# Mutating a nanobody against TCHQD

The target is glutathione S-transferase TCHQD from *Arabidopsis thaliana*.

Target sequence: MQLYHHPYSIDSQRVRLALEEKGIDYTSYHVNPITGKHMDPSFFRMNPNAKLPVFRNGSHIILDTIEIIEYLERIAEVSSGIEDATFNREVVEWMRKIREWESKLFTLAHIPDNRRLYVSKFLRMVVIARMAESPDLASAYHRKLREAYDTEDKLKDPGALRRSKDHLLRLLDEVETKLEGTTYLAGNEFSMADVMLIPVLARLSLLDLEEEYISSRKNLAEYWALVRRRPSYKKVIGRYFNGWRKYATLVKTWMFVRVRSLLRKY

Starting nanobody, numbered sequentially along its chain: QVQLQESGGGLVQPGGSLRLSCAASGFTFSSYAMSWVRQAPGEGREWVSSISGSGGSTYYADSVKGRFTIARDNVKNTLYLLMDSLKSDDTAVYYCARDWRYSGSYDEYFDYWGQGTQVTVSS

Folding the sequences together gives this model.
């Protein structure tokens, strides 16, 4: 089993948490979307939406995060012969609800404009270069270019940003209420619902927003402290959010983008 | 209120083709897997085909593999079943079903059903 992902991608973290909690072995391939590596023609042919993660088991390729998690659930059930009672309708409904919040717009709204615009220009130039290099993929690259402009338009719309924030607040309020009666999101046992939620909370932590969104909610704050102690969290998220790995990743990514921009080699 | 309405059934000769449609309303269509299930006269329900919420994964029963194609249009909220090389064994009422899971593959997970559309394959 192979996973193409990035350690700071929410959906990548979701799939990696699921793999670790189920004890499923996989080969990890890092693809940094800020450097435009997810737009390389070889990767793009396998994944024409250029989204992370990409899961592969032999010739079987799955691109959707929830489909990947449900696939992993079925594999674990078949190999163990034990039906997992913690994977039920409530869990799937939570997964669906949590997925509906658009983290990309929210994240980009919290990045300094000068840094965001520099990376955005770089990525658009990468897409244009790939269109010229791979005419057979040109229409798919053109769709990615249009998506980039649509995102920039949404960032200029105060109503879209407010709706994204309000959606998150309603979601976290629902989570706060649910955690009043249970240890984990869908009950007293850890489930795939928690796997979907934890990277949202980790993103808020990465953006220095814990006080506003997490600490202000007593049950959510206790939950956040609890789930960070899990070995899966430490391996998938904690390892990359603290210390020299975070710093090294930022420096390497910035150097790559700056050097390629200065050389005009996209 | 979840609603599923099948259409496109009818009488066809062996070797013929039909396209079934299922119009969905009352829920976020793209967030649910969908399936086709058929029931021949005097028999139990037989799962035919399933498609994931994204449309990225499709599954077929061995009896229809290579002859039937499942598809969905998440803009029009419509599920399709293209049936080619029809045989008399394909005569059944065909039902559209919503899966409470996102990936779908078996009828044990279906929470809402349409009324069905009759497909008859005879000379």
């Amino acid at each position: 089993m192979q996973l193409y992902h990035h350690p700071y991608s929410i959906d990548s973290q979701r799939v990696r948490l699921a793999l670790e909690e189920k004890g499923i072995d996989y080969t990890s391939y890092h693809v940094n979307p800020i450097t435009g590596k997810h737009m390389d023609p070889s990767f793009f042919r396998m994944n024409p939406n250029a989204k992370l993660p990409v899961f592969r088991n032999g010739s079987h390729i799955i691109l959707d995060t929830i489909e990947i998690i449900e696939y992993l659930e079925r594999i674990a059930e078949v190999s163990s012969g034990i039906e997992d009672a913690t994977f039920n309708r409530e869990v799937v409904e939570w997964m669906r609800k949590i997925r509906e919040w658009e983290s990309k717009l929210f994240t980009l709204a919290h990045i300094p404009d000068n840094r965001r615009l520099y990376v955005s220009k770089f990525l658009r130039m990468v897409v244009i270069a790939r269109m010229a290099e791979s005419p057979d993929l040109a229409s798919a690259y053109h769709r990615k270019l249009r998506e980039a402009y649509d995102t920039e338009d949404k960032l200029k719309d105060p109503g879209a940003l407010r709706r994204s924030k309000d959606h998150l607040l309603r979601l976290l309020d629902e989570v706060e209420t649910k955690l009043e009666g249970t240890t984990y999101l869908a009950g007293n046992e850890f489930s795939m619902a928690d796997v979907m939620l934890i990277p949202v909370l980790a993103r808020l932590s990465l953006l220095d927003l814990e006080e506003e969104y997490i600490s202000s909610r007593k049950n959510l704050a206790e939950y956040w402290a609890l789930v960070r102690r899990r070995p899966s969290y430490k391996k998938v998220i904690g390892r990359y959010f603290n210390g020299w790995r975070k710093y090294a990743t930022l420096v390497k990514t910035w150097m790559f983008v700056r050097v390629r921009s200065l050389l005009r080699k996209y | 209120q979840v609603q599923l309405q099948e259409s496109g059934g009818g009488l066809v000769q062996p070797g013929g083709s039909l396209r079934l449609s299922c119009a969905a309303s009352g829920f976020t269509f793209s967030s649910y897997a969908m399936s086709w299930v058929r029931q021949a006269p005097g028999e139990g329900r037989e799962w035919v085909s399933s498609i994931s919420g994204s449309g990225g994964s499709t599954y077929y029963a061995d009896s229809v593999k290579g002859r039937f194609t499942i598809a969905r249009d998440n803009v029009k909220n419509t599920l399709y079943l293209l049936m080619d090389s029809l045989k008399s064994d394909d005569t059944a009422v065909y039902y559209c079903a919503r899966d409470w899971r996102y990936s779908g593959s078996y009828d044990e997970y279906f929470d809402y059903w349409g009324q069905g559309t009759q497909v008859t394959v005879s000379s």

Every structure and outcome here is a computed prediction, with nothing measured in a lab.

## Mutant 1

What happens when the nanobody receives S54R in CDR2 and W100Y in CDR3?

The modelled interface deteriorates. In the parent, the best design so far, Ser54 hydrogen-bonds to target Glu67, while Trp100 rests against target Asn88, Arg89 and Val92. The mutant cannot be placed reliably, so its contacts are unknown and neither mutation can be singled out.

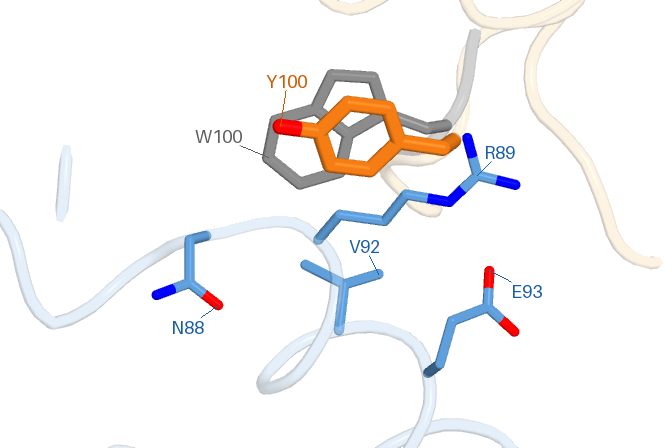
W100Y beside target Asn88, Arg89, Val92 and Glu93, with the old side chain gray, the new one orange and target residues blue. Dashes in these pictures mark polar contacts in a single prediction; the discussion ignores those that don't recur across predictions.

## Mutant 2

How does W100Y fare alongside G53S in CDR2?

The pair brings a large predicted loss. The parent's Gly53 only grazes target Glu67. Serine adds a hydroxyl there and tyrosine shrinks the ring at 100, but no dependable pose shows what either does.

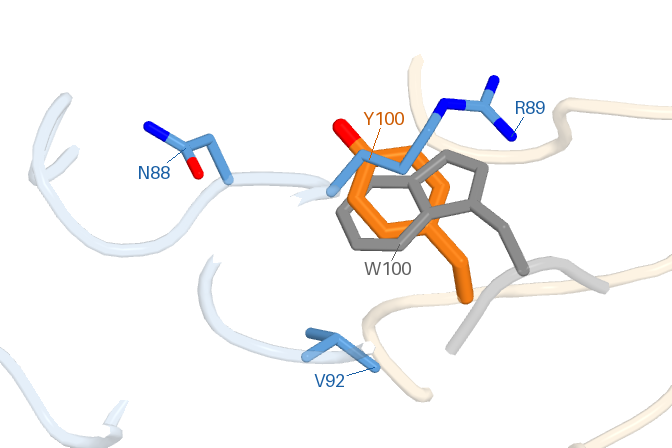
W100Y with target Asn88, Arg89 and Val92.

## Mutant 3

What if W100Y accompanies D107R, a charge reversal in CDR3?

This is predicted to impair binding. Binder Asp107 has no stable target contact to lose, and the mutant's placement is too uncertain to explain the result.

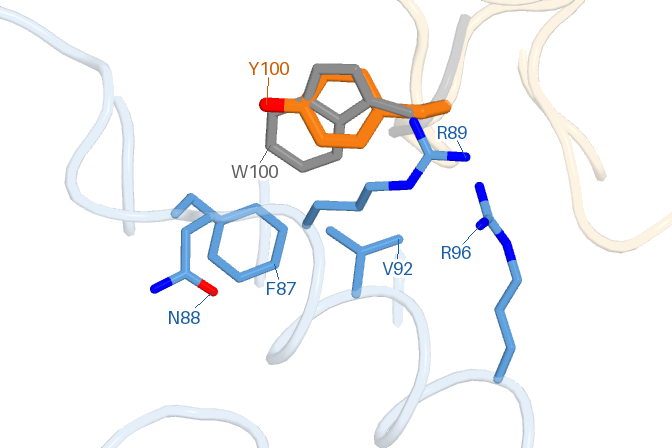
W100Y among target Phe87, Asn88, Arg89, Val92 and Arg96.

## Mutant 4

What comes of combining S57Y in CDR2 with W100Y?

The modelled interface deteriorates sharply. The parent's Ser57 hydrogen-bonds to target Glu67. A bulky tyrosine might not fit the same arrangement, though there is no trustworthy pose to confirm this.

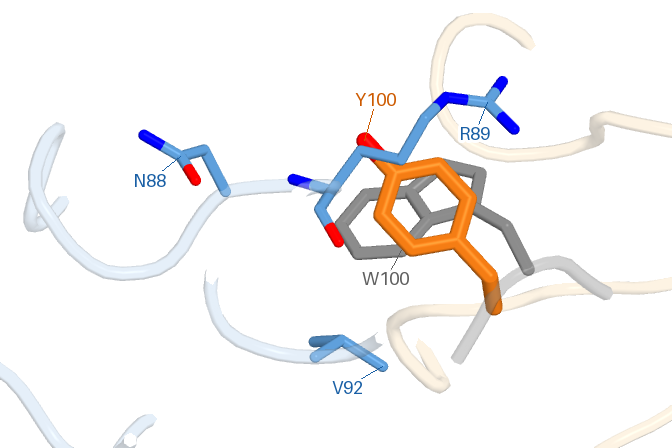
W100Y next to target Asn88, Arg89 and Val92.

## Mutant 5

Does exchanging the CDR3 aromatics, through W100Y and Y102W, help or hurt?

It is predicted to impair binding greatly. The parent's Tyr102 lies against target Asp64, Ile66 and Glu67, and its backbone bonds to Glu70. The two sites may prefer different ring shapes, but the mutant's position is unresolved.

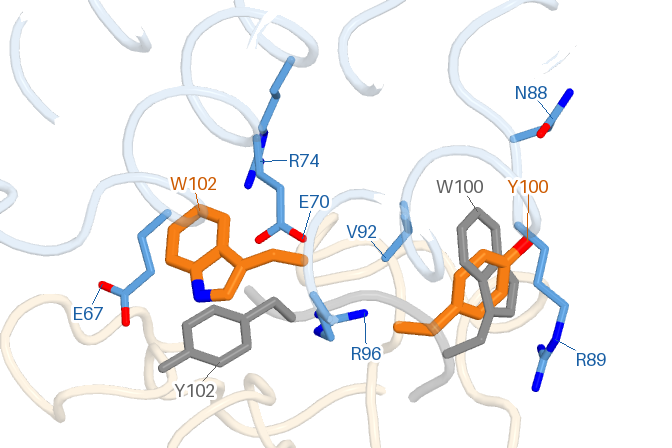
W100Y and Y102W with target Glu67, Glu70, Arg89, Val92 and Arg96.

## Mutant 6

How does the starting design respond to G53S, W100Y, S105W, D107K and E108P together?

The modelled interface improves, and this mutant becomes the parent. Ser53 hydrogen-bonds to target Glu67 through both backbone and side chain. Previously unengaged CDR3 positions join in: Trp105 lies against target Tyr71 and Arg74, and Lys107 forms a salt bridge with target Asp84.

Pro108 makes no lasting contact, and Tyr100 keeps target Arg89 and Val92 but loses Asn88. The wider footprint plausibly explains the gain, though no single mutation can be credited.

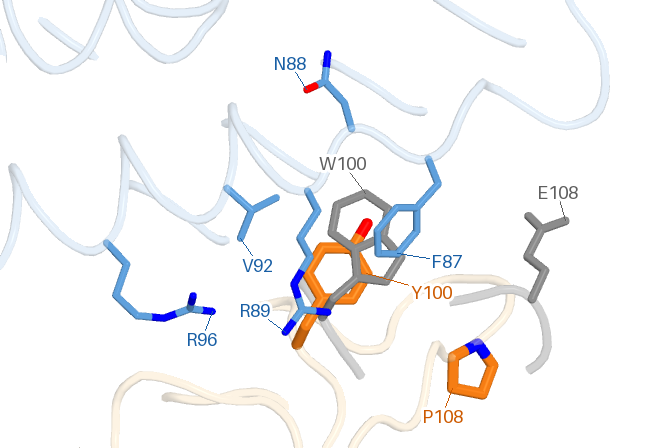
W100Y and E108P with target Phe87, Asn88, Arg89, Val92 and Arg96.

## Mutant 7

What do Y100W, W105Y and Y106W do to this parent?

They give a predicted loss. Trp100 recovers target Asn88, while Tyr105 trades target Tyr71 for Glu70 and keeps Arg74. Trp106 only brushes target Arg74, where Tyr106 sat firmly. Poorer packing along this helix may outweigh the recovered contact.

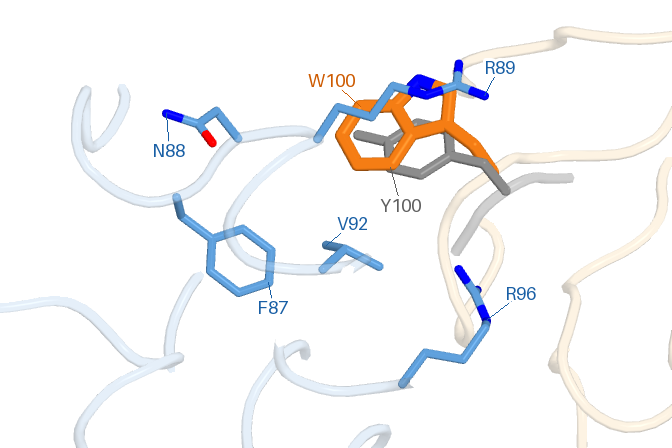
Y100W with target Phe87, Asn88, Arg89, Val92 and Arg96.

## Mutant 8

And Y100W with Y106W, leaving Trp105 in place?

The modelled interface again deteriorates. Trp100 regains target Asn88, and Trp106 spreads from target Arg74 onto Glu70, Glu73 and Phe87. Binder Tyr102 loses target Val92, as it also does in mutant 7, so the added contacts may come at the expense of central packing.

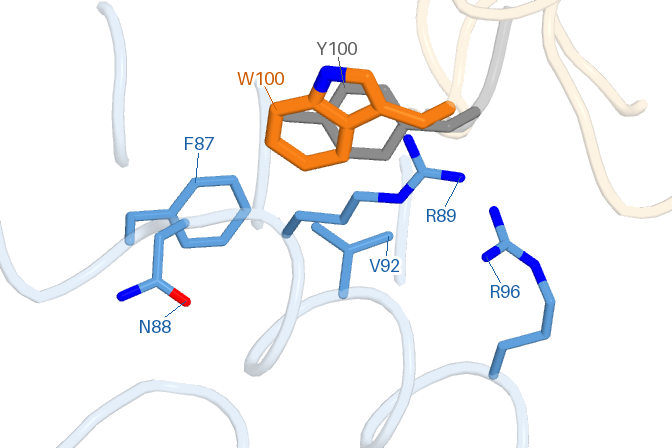
Y100W beside target Phe87, Asn88, Arg89, Val92 and Arg96.

## Mutant 9

What is the effect of Y112S alone, at the end of CDR3?

It is predicted to impair binding. Neither residue at 112 steadily touches the target. However, binder Asp111 loses its salt bridge to target Arg89, and binder Tyr102 and Ser103 lose packing against target Val92 and Glu70, respectively. Although Tyr100 gains hydrogen bonds to target Glu93 and Arg96, removing the ring may unsettle this parent's loop.

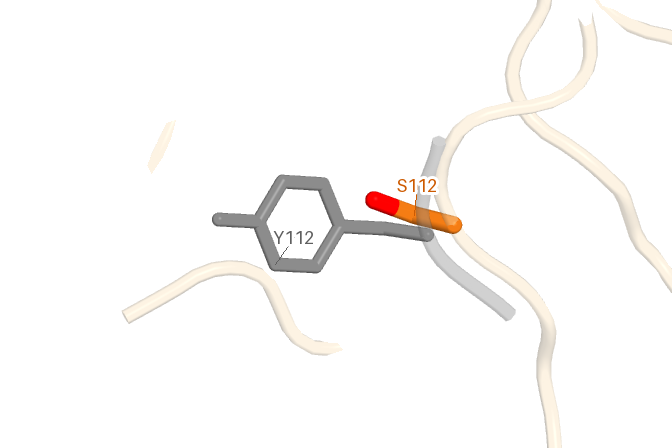
Y112S, with no target residue near enough to draw.

## Mutant 10

How do S57N and W105Y compare with the parent?

There is a slight predicted loss. Ser57 is unengaged in this parent, whereas Asn57 meets target His60 and bonds to the backbone of Ile61. Tyr105 retains the tryptophan's partners, target Tyr71 and Arg74. These contacts do not explain the dip.

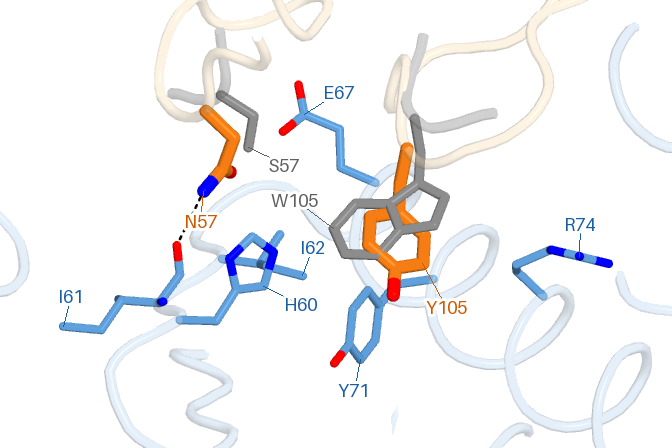
W105Y and S57N with target His60, Ile61, Tyr71 and Arg74.

## Mutant 11

What happens when S35N in CDR1 is paired with Y112S?

The result is a predicted loss. Neither position holds the target before or after. As in mutant 9, binder Tyr102 loses target Val92 and binder Asp111 loses its bridge to target Arg89. Binder Tyr106 also leaves target Arg74, suggesting an indirect effect on loop shape.

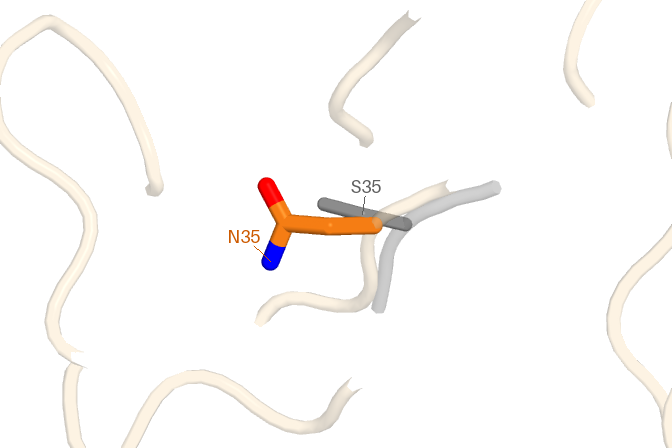
S35N, with no target residue within drawing range.

## Mutant 12

What follows from Y100W, W105Y and Y106W combined with Y109E?

These are predicted to improve binding, and all are carried forward. Trp100 regains target Asn88, Tyr105 keeps target Tyr71 but loses Arg74, and Trp106 rests on target Arg74 and Glu77.

Only Y109E separates this design from mutant 7, so it makes the difference in this setting. Yet Tyr109 merely skims target Ala85, and Glu109 has no steady partner. Its effect may be indirect, since binder Tyr102 now keeps target Val92.

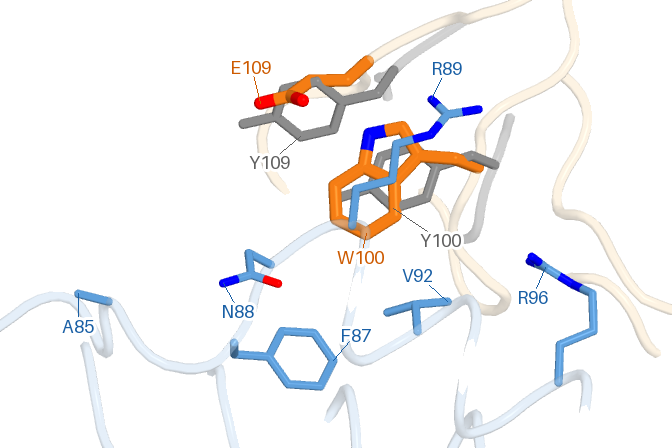
Y100W and Y109E with target Ala85, Asn88, Arg89, Val92 and Arg96.

## Mutant 13

How does the new parent take S53T, Y102L and S103K?

The predicted loss is large. In the parent, Ser53 bonds to target Glu67, Ser103 bonds to target Glu70, and Tyr102 nestles against target Ile66, Val92 and Arg96. Leucine lacks the flat ring, and lysine, despite complementing the glutamate's charge, may be too long to replace serine. With simultaneous mutations and no reliable pose, these remain guesses.

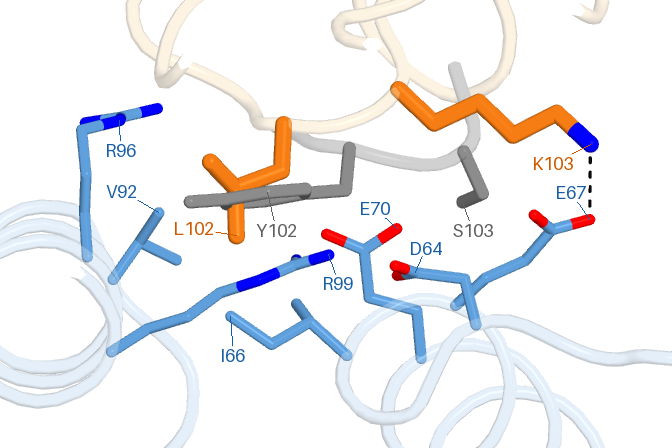
Y102L and S103K with target Ile66, Glu70, Val92 and Arg96.

## Mutant 14

What do S35N, G104N and Y112S do together?

They yield a predicted gain and form the next parent. Gly104 lightly touched target Glu70, and none of the new residues makes a stable contact. Elsewhere, binder Tyr32 gains a hydrogen bond to target Arg96, while binder Tyr105 adds packing against target Glu70 and a backbone bond to Arg74.

The loops may settle differently. Because both G104N and the parent distinguish this from mutant 11, the gain cannot be assigned to G104N alone.

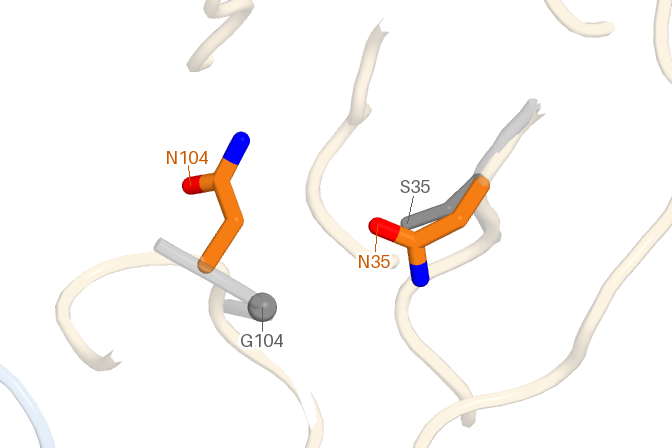
G104N and S35N, with no target residue close enough to show.

## Mutant 15

What results from S30D in CDR1 and S57T in CDR2?

Predicted binding is essentially unchanged, and the parent stays. Neither serine engages the target steadily; Asp30 remains free and Thr57 just reaches target His60. Binder Tyr105 gains target His60 but loses packing on Glu70, possibly an even trade.

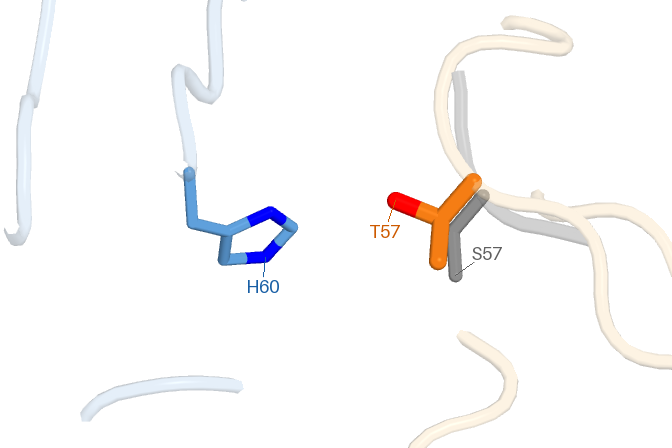
S57T beside target His60.

## The overall best design

Mutant 14 is the best, with a large predicted gain over the start. It carries S35N, G53S, G104N, S105Y, Y106W, D107K, E108P, Y109E and Y112S, with Trp100 restored.

Final sequence: QVQLQESGGGLVQPGGSLRLSCAASGFTFSSYAMNWVRQAPGEGREWVSSISSSGGSTYYADSVKGRFTIARDNVKNTLYLLMDSLKSDDTAVYYCARDWRYSNYWKPEFDSWGQGTQVTVSS

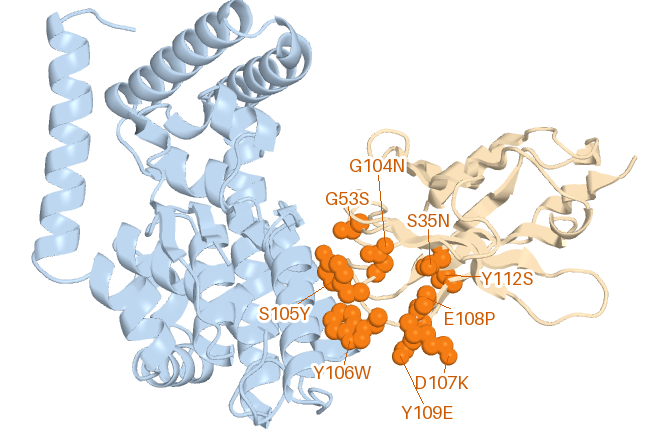
The final complex, with the target pale blue, the binder pale orange and side chains that differ from the start as orange spheres.

## What TCHQD wants from a binder

The predictions favor small hydroxyl side chains facing the target's glutamates: binder Ser52, Ser53 and Ser54 at Glu67, and binder Ser103 at Glu70. Binder Ser31 and Tyr32 add hydrogen bonds to target Arg96.

They also favor CDR3 aromatics, whose flat faces suit hydrophobic groups and long arginine side chains. Binder Trp100 covers target Asn88, Arg89 and Val92, although tyrosine serves in one improved design. Binder Tyr102 meets target Ile66, Val92 and Arg96, while binder Tyr105 and Trp106 cover the helix around target Arg74. Alongside these rings, glutamate is favored at binder position 109, which bridges to target Arg89 in the final model.

The predictions argue against replacing binder Ser53, Tyr102 and Ser103 together, and against changes that draw Tyr102 away from target Val92. Mutations are best judged in combination, since those in a losing design can reappear in an improved one.